The target is a DUF2267 domain-containing protein from bacteria, with this sequence: MRDELLEPVEATVSDNFKHRAMSHMERAFDDADDDGIPVDAVAHAALFAALTTLVECFGEESVARLVAELPEKISSGGYTLLRTLQ

The binder is a nanobody, numbered sequentially along its chain, and it starts as: QVQLVESGGGLVQAGGSLRLSCVVSGSTSYFAIKGWYRQAPGKQRELVAAIVGATNTSYVDSVKGRFTISKDNAKKTVYLQMNSLKPEDTADYFCNLHLPFGGGGDVWGQGTQVTVSS

Folding the sequences together gives this model.
């Protein structure tokens, strides 16, 4: 059982999996780019793979609610990487 | 462990051109934002230009039309082409790699000095 002073250790373990997962996705995009695959094709494939996996994990209704939040996030620049510099 | 090494700085007359290079060693990411920043003596470091993905770029207003950021993935190199240089462009120029995912992070190069004489 961890106390509050050891909280960073728990966060480090969770962040480790998130970091490793992101690194794999970044490599997949890099490899596809090196192979000359159009990035929009890679992005559509990644989206399909993500949605089918999330539906299996959490069910259609939960995933539909999650996706319903995306239009606002997209329109406000939440996925516009250069905007994060400012 | 990613490292950035800048080169190409120097002394140039106003109106001249220089091309800065930043070689990235270690793992790269399609999503990393590559940038050039500059810092003149006694001033804060400011963003000059940034690029992410293939062609998505941004520039500070004072360099638009004069500076061009680009990259060569095969050489793991980011470039800053600086044309029509002015004395106010005199600064240390730093390459930066910003990782937007997983809490973010910045990697900085050591810098290369650009001096523009009138």
């Amino acid at each position: 059982m961890r106390d509050e002073l050891l909280e960073p250790v728990e966060a480090t373990v969770s962040d480790n999996f998130k970091h490793r997962a992101m690194s794999h996705m970044e490599r997949a995009f890099d490899d596809a780019d090196d192979d000359g695959i159009p990035v929009d094709a890679v992005a559509h494939a990644a989206l399909f793979a993500a949605l089918t996996t999330l539906v299996e994990c959490f069910g259609e209704e939960s995933v539909a609610r999650l996706v319903a939040e995306l239009p606002e996030k997209i329109s406000s620049g939440g996925y516009t990487l250069l905007r994060t510099l400012q | 462990q990613v490292q950035l090494v800048e080169s190409g700085g120097g002394l140039v007359q106003a109106g001249g051109s220089l091309r800065l290079s930043c070689v990235v060693s270690g793992s790269t990411s399609y999503f990393a934002i590559k940038g050039w920043y500059r810092q003149a003596p006694g001033k804060q470091r400011e963003l000059v230009a940034a690029i992410v993905g293939a062609t998505n770029t941004s520039y500070v207003d004072s360099v638009k039309g004069r500076f061009t950021i680009s990259k060569d993935n095969a050489k793991k190199t980011v470039y800053l082409q600086m044309n029509s240089l002015k004395p106010e462009d005199t600064a240390d120029y730093f390459c930066n790699l910003h990782l937007p995912f997983g809490g973010g992070g910045d990697v900085w190069g050591q810098g290369t000095q650009v001096t523009v004489s009138s």

Every structure and every outcome described here comes from a computer model's prediction, and none has been tested at the bench.

The first design carries four replacements: S27N and S29H in CDR1, T57I in CDR2 and G102S in CDR3. It ranks higher than the starting design and becomes the best design so far. Before the change, S29 hydrogen-bonds to target E26; H29 only grazes that residue. N27 makes slight contact with target S23 and R27, I57 touches target L82 as lightly as T57 did, and S102 now rests against target H19, where G102 reached nothing steadily. Y30 trades contacts with target D30, D33 and V39 for one with E26. The serine at 102 offers a side chain where glycine has none, which may help, but the four changes arrive together and none can be credited alone.

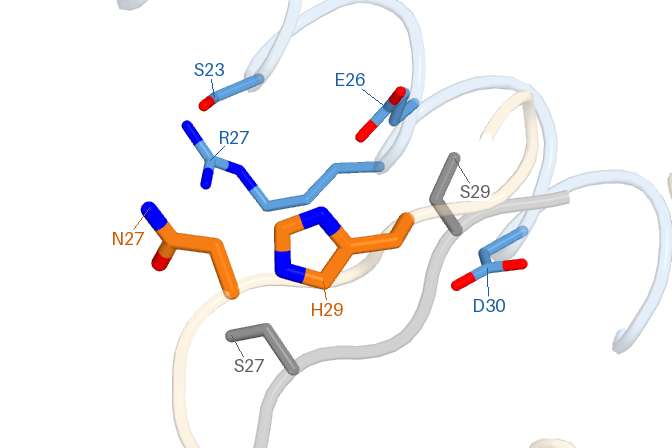
S29H and S27N near target residues S23, E26, R27 and D30, with the old side chains in gray, the new ones in orange and the target's residues in blue. Throughout, dashed lines are the polar contacts of just the one model drawn; some don't hold up in repeat predictions, and the text doesn't count them.

Next comes S58W, a single replacement in CDR2, and its predicted affinity is essentially unchanged. The best design so far stays as it was. S58 makes only slight contact with target L82, and W58 does no more. The large aromatic side chain probably finds little extra surface to cover here, so its added bulk brings neither a benefit nor a clear cost.

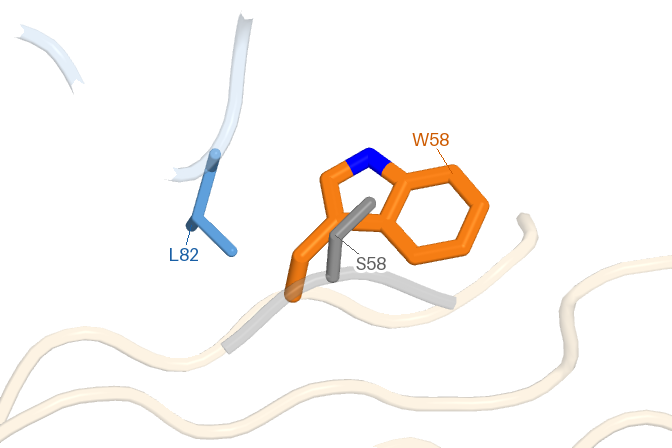
S58W beside target residue L82.

Y30Q and F31W are made together in CDR1, and the pair is predicted to weaken binding severely, so neither is kept. In the best design so far, Y30 lies against target E26, F29 and D30, while F31 sits among M22, E26, F29 and L81. With both replaced, the model no longer places the binder on the target with confidence, so there are no new contacts to compare. Glutamine gives up an aromatic ring and tryptophan is larger than phenylalanine; either could be the problem, and the pairing does not say which.

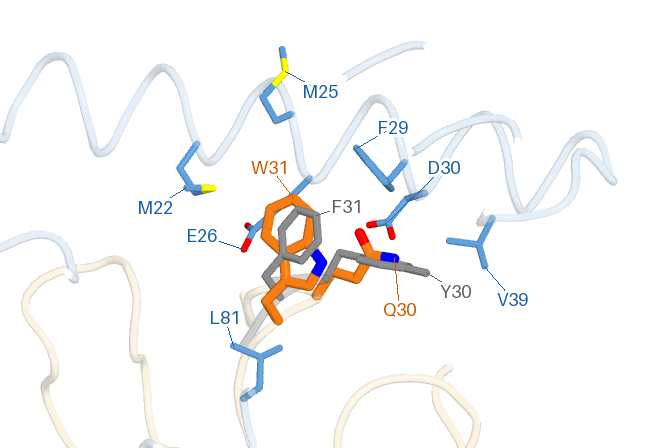
F31W and Y30Q with target residues M22, M25, E26, F29, D30, V39 and L81.

F31Y tests a smaller change at the same CDR1 position, and this design ranks lower. The best design so far is retained. Y31 still packs against target E26, F29 and L81, but the contact F31 had with M22 is gone. Tyrosine is phenylalanine plus a hydroxyl group, so the likely cost is placing a polar group in a largely greasy pocket.

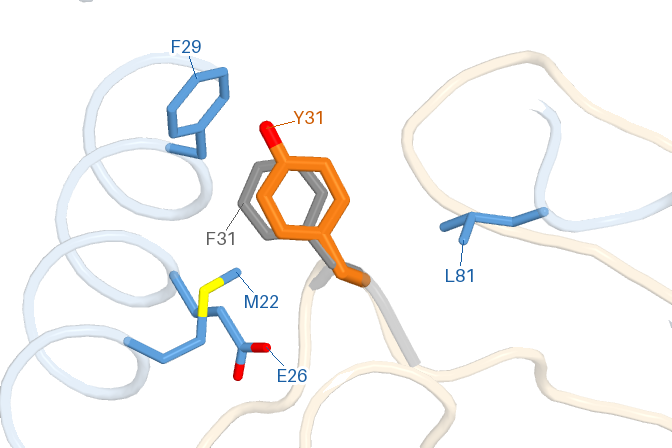
F31Y among target residues M22, E26, F29 and L81.

In CDR2, V52T is favored by the calculation, a plain gain, and is carried forward. V52 packs on target L81 and L82; T52 keeps only L82, and neighboring N56 loses its own contact with L82. Elsewhere, F31 picks up target M25. Valine and threonine are similar in size, and the polar hydroxyl would not obviously suit a leucine surface, so the contacts do not really explain this gain.

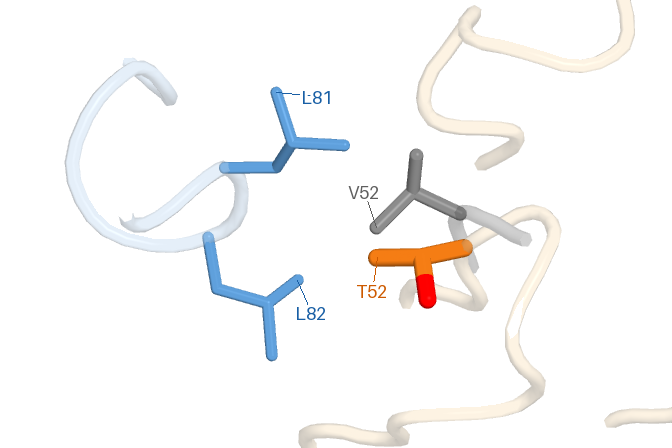
V52T next to target residues L81 and L82.

The following design combines Y30N and I33T in CDR1 with F101Y and G103S in CDR3, and its predicted affinity falls sharply. It is set aside. Beforehand, Y30 packs on target E26 and F29, I33 on L81, L82 and L85, and F101 on M22, while G103 has no steady partner. The variant has no reliably predicted position on the target. Asparagine and threonine are more polar than the tyrosine and isoleucine they replace, which may strip away greasy contact, though the four changes cannot be separated.

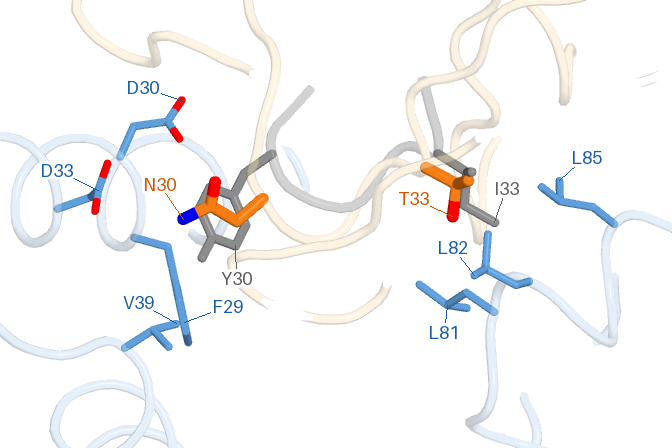
Y30N and I33T with target residues F29, D30, D33, V39, L81, L82 and L85.

T28H, Y30K and I33V in CDR1 are joined by H98F in CDR3, and the combination is strongly disfavored by the calculation. The best design so far does not change. T28 had been packing on target E26 and R27, Y30 on E26 and F29, and I33 on L81, L82 and L85, while the H98 side chain hydrogen-bonds to the backbone of T84. Once again the model cannot settle on a binding position. Lysine brings a positive charge near acidic residues but no aromatic ring, and phenylalanine cannot make histidine's hydrogen bond; either loss might matter.

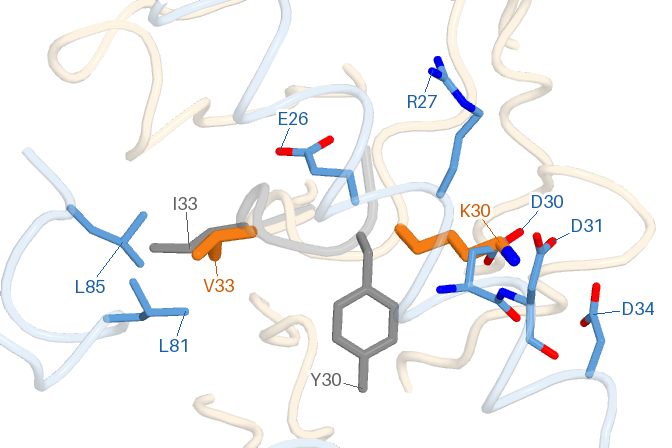
Y30K and I33V, laid onto the earlier design's pose, with target residues E26, R27, D30, D31, D34, L81 and L85.

F31Y returns in CDR1, now in a binder that carries T52, and here it brings a large predicted loss. It is not kept. F31 had been packing on target M22, M25, E26 and F29. With Y31 the whole binder shifts on the target: the new residue's backbone hydrogen-bonds to H19 and S23, and its side chain lies against H19 and M22. T28 loses E26 and R27, and Y30 loses E26. The added polar hydroxyl is again the plausible culprit, since it is the only change.

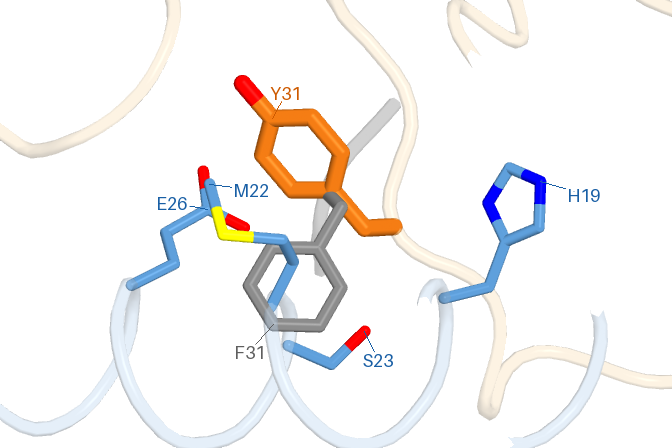
F31Y near target residues H19, M22, S23 and E26, with the old binder laid onto the new pose.

Y30R in CDR1, I57T and S58I in CDR2, and H98N in CDR3 are tried together, and the design ranks lower than the best so far, which stands. R30 still packs on target F29 and forms a salt bridge with D30, and I58 gains packing on L82. Against that, N98 loses the hydrogen bond H98 made to the backbone of T84, T28 exchanges E26 and R27 for a hydrogen bond to D30, and framework N73 lets go of D33. Opposite charges meet at position 30, yet that apparently does not repay what is lost across the group.

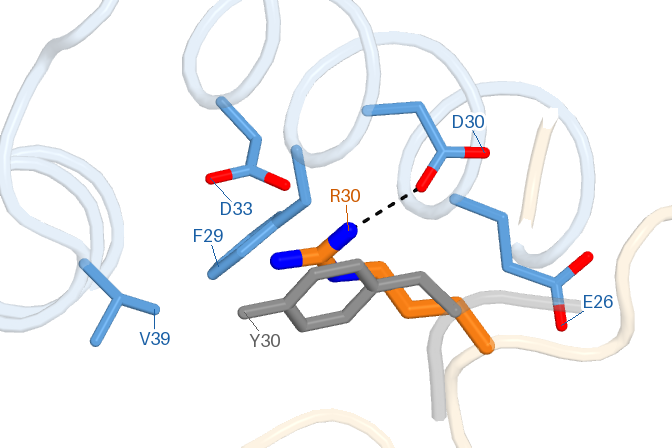
Y30R with target residues E26, F29, D30, D33 and V39.

With T28I and F31S, both in CDR1, binding is predicted to weaken greatly, and the pair is dropped. T28 packs on target E26 and R27, and F31 on M22, M25, E26 and F29. After the replacements, no trustworthy placement on the target emerges. Serine is far smaller than phenylalanine and has no ring, so it probably leaves the pocket poorly filled; isoleucine's effect beside the charged residues cannot be judged separately.

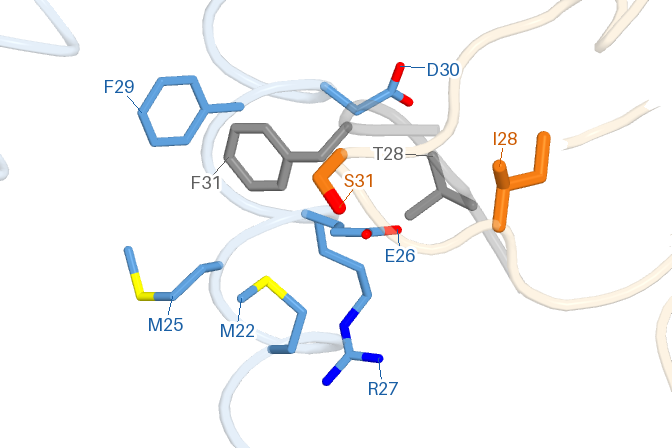
F31S and T28I, laid onto the earlier design's pose, with target residues M22, M25, E26, R27, F29 and D30.

T28S in CDR1 and L99R in CDR3 give a plain predicted gain together, and both are carried forward. T28 packs on target E26 and R27, whereas S28 moves to the acidic stretch further along, packing on and hydrogen-bonding to D33 while its backbone hydrogen-bonds to D34. N27 now packs on D30, and Y30 regains D33 along with a backbone hydrogen bond to D30. In exchange, Y30 gives up E26, and F31 gives up M22 and M25. Neither L99 nor R99 has a steady partner. The smaller serine may fit more closely among the aspartates, but the arginine's share is unknown.

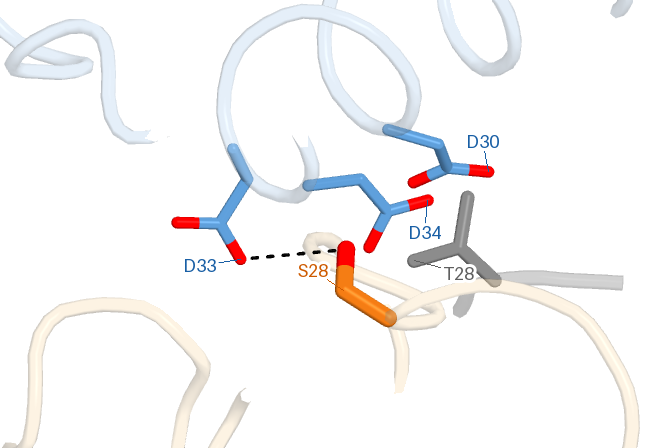
T28S near target residues D30, D33 and D34, with the old binder laid onto the new pose.

F31Y appears again, this time alongside A50G in CDR2, and the calculation places this design far below the best so far, which is kept. F31 packs on target E26 and F29; Y31 holds only F29. A50 makes slight contact with L82 and L85, and G50 keeps just the first. S58 and P100 gain some leucine packing, but Y30 loses F29 and N73 loses its hydrogen bond to D33. Tyrosine's extra polarity fits the pattern of the earlier attempts, though glycine's contribution cannot be told apart.

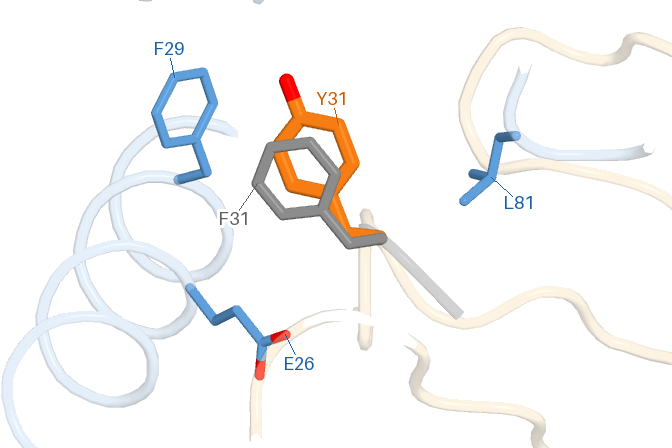
F31Y with target residues E26, F29 and L81.

I57L, a lone replacement in CDR2, leaves the ranking about where it was, so the best design so far remains. Both I57 and L57 only brush target L82, although neighboring S58 now packs on that leucine. The two side chains are equally greasy and nearly the same size, which probably explains why so little happens.

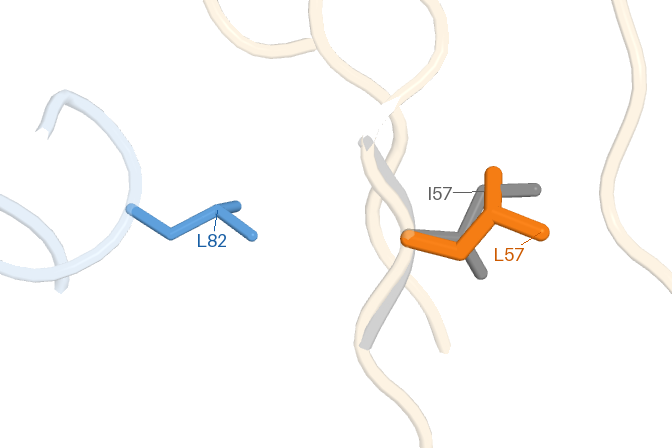
I57L beside target residue L82.

In CDR1, H29N ranks lower and is not adopted. H29 makes only slight contact with target D30, and N29 makes equally slight contact with E26. The larger effect falls on its neighbors: S28 leaves D33 for E26 and D30, N27 loses D30, and Y30 takes up E26. Asparagine is smaller than histidine and lacks its aromatic ring, so it may hold this part of the loop less well.

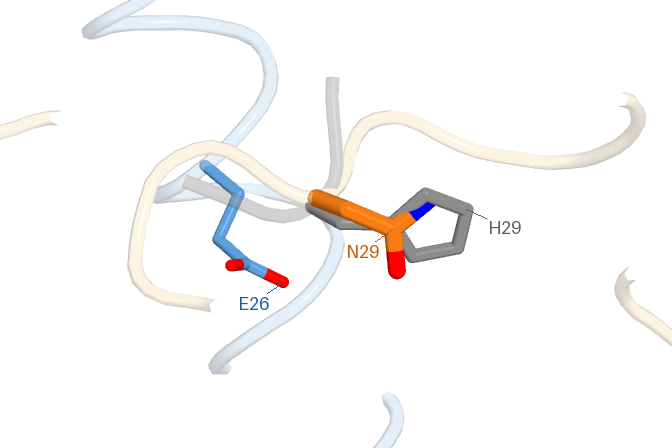
H29N near target residue E26, with the old binder laid onto the new pose.

S28N, the next CDR1 replacement, is predicted to weaken binding, and serine stays. S28 packs on and hydrogen-bonds to target D33, with a further backbone hydrogen bond to D34. N28 keeps a hydrogen bond to D34 but loses D33 altogether, and Y30 stops packing on D33 too. Asparagine is also polar, so its larger size is the more likely reason it suits this spot less.

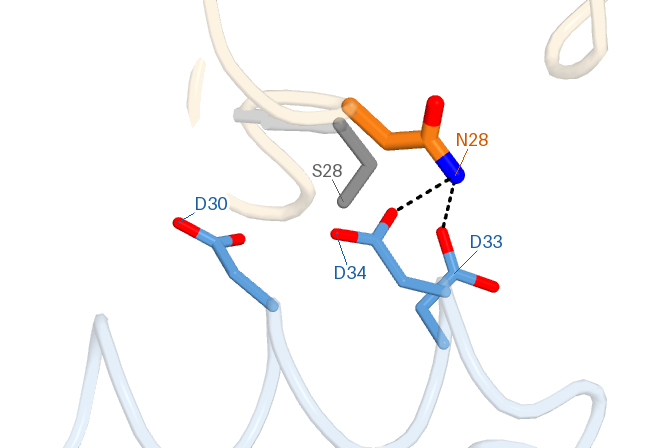
S28N with target residues D30, D33 and D34.

F31V puts a smaller greasy side chain in CDR1, and the predicted loss is large. The best design so far is unchanged. F31 packs on target E26 and F29; V31 packs on M22 instead, and its backbone hydrogen-bonds to E26. Around it, S28 swaps D33 for D30, N27 loses D30, and the backbone of G103 bonds to H19. Valine is hydrophobic but has no aromatic ring and less bulk, so greasiness alone seems insufficient here.

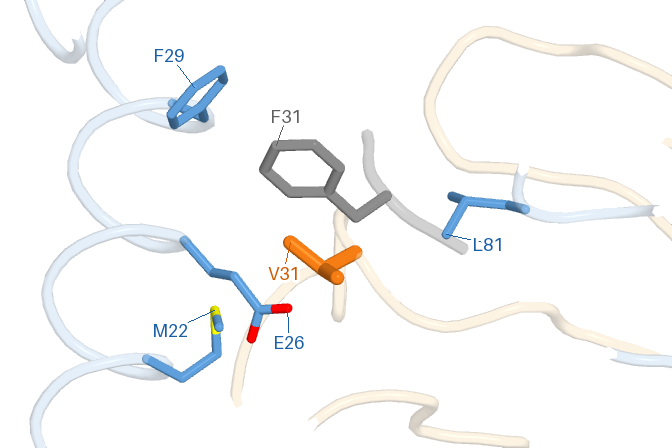
F31V among target residues M22, E26, F29 and L81.

T52D, in CDR2, is heavily disfavored by the calculation, and threonine is retained. D52 packs on the same target leucines as T52, L81 and L82, but the H98 side chain loses its hydrogen bond to the backbone of T84. The direct contacts barely change, so the penalty probably reflects the negative charge itself, set against greasy leucines.

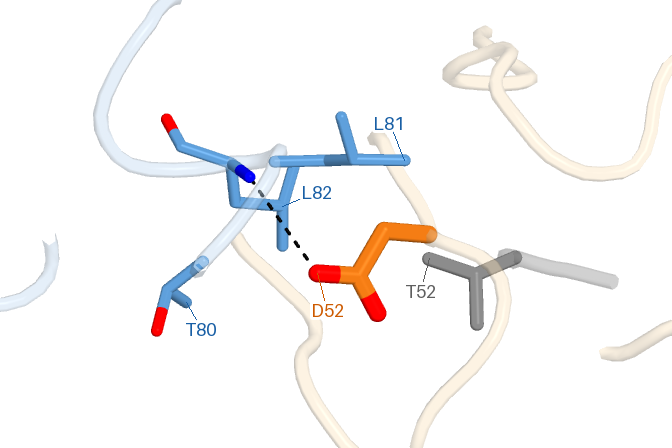
T52D with target residues T80, L81 and L82.

S28Y in CDR1 is paired with G103L in CDR3, and predicted affinity drops steeply, so both are discarded. Y28 merely grazes target D30, replacing all that S28 had with D33 and D34, while L103 gains packing on M22. The binder shifts: H29 hydrogen-bonds to E26 and F31 reaches M22, but N27 loses D30 and Y30 loses D33 and V39. Tyrosine is much larger than serine and may not fit near the aspartates, though leucine could share the blame.

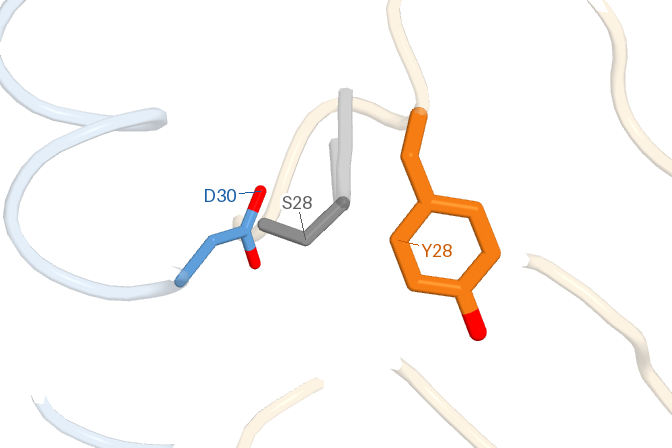
S28Y near target residue D30, with the old binder laid onto the new pose.

F101G removes an aromatic side chain from CDR3, and the design ranks lower than the best so far, which is kept. F101 packs on target M22 and L81; G101 touches nothing steadily. The binder also shifts, with S28 moving from D33 to E26 and D30, N27 losing D30 and Y30 gaining E26. Glycine has no side chain to cover the greasy patch, the simplest explanation for the loss.

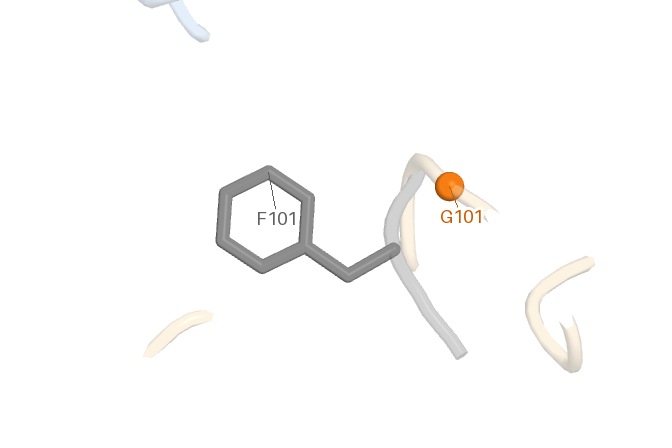
F101G, with the old binder laid onto the new pose and no target residue close enough to be drawn.

The overall best is therefore the design that adds T28S and L99R to the earlier S27N, S29H, V52T, T57I and G102S, and it ranks far above the starting design, although its predicted interface is only moderately confident: QVQLVESGGGLVQAGGSLRLSCVVSGNSHYFAIKGWYRQAPGKQRELVAAITGATNISYVDSVKGRFTISKDNAKKTVYLQMNSLKPEDTADYFCNLHRPFSGGGDVWGQGTQVTVSS

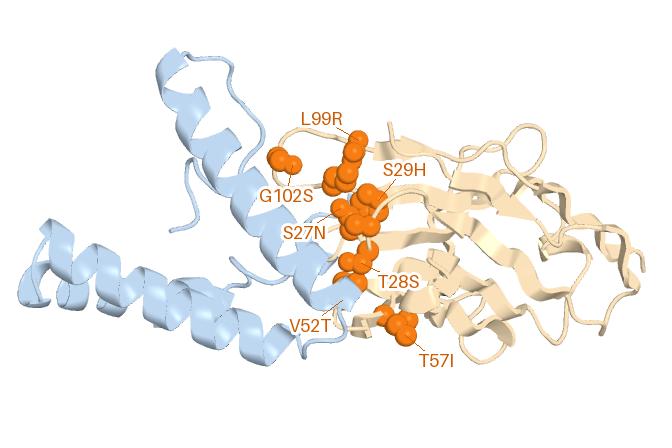
The whole final complex, with the target in pale blue, the binder in pale orange and the side chains that differ from the start as orange spheres.

The predictions favor a binder that covers two kinds of surface on this target: a greasy patch formed by M22, F29, L81, L82 and L85, and an acidic stretch including E26, D30, D33 and D34.

For the greasy patch, F31 is the clearest requirement. Tyrosine and valine each lose when tested alone, and tryptophan and serine lose in combinations, so the predictions favor phenylalanine itself. F101 also earns its place, since glycine there costs predicted affinity; tyrosine has been tried only in a losing group. I33 packs on the leucines, and Y30 bridges F29, V39 and the aspartates. Every design that replaces either one loses, but always with other changes present, so keeping them is prudent rather than proven. The same holds for H98, whose side chain hydrogen-bonds to the backbone of T84.

Near the aspartates, position 28 favors a small hydroxyl side chain. Serine sits in the best design, asparagine alone is worse, and histidine, isoleucine and tyrosine appear only in losing combinations. H29 is preferred to asparagine despite its slight contacts. From the framework, N73 hydrogen-bonds to D33 and K76 forms a salt bridge with D34, so both are worth preserving.

At position 52, threonine is favored over valine and aspartate is strongly disfavored, so a negative charge is best avoided there. Positions 57 and 58 lie at the edge and look tolerant: I57L and S58W change almost nothing, making them poor places to seek large gains. The benefits of N27, I57, R99 and S102 remain unassigned, because each arrived with other changes.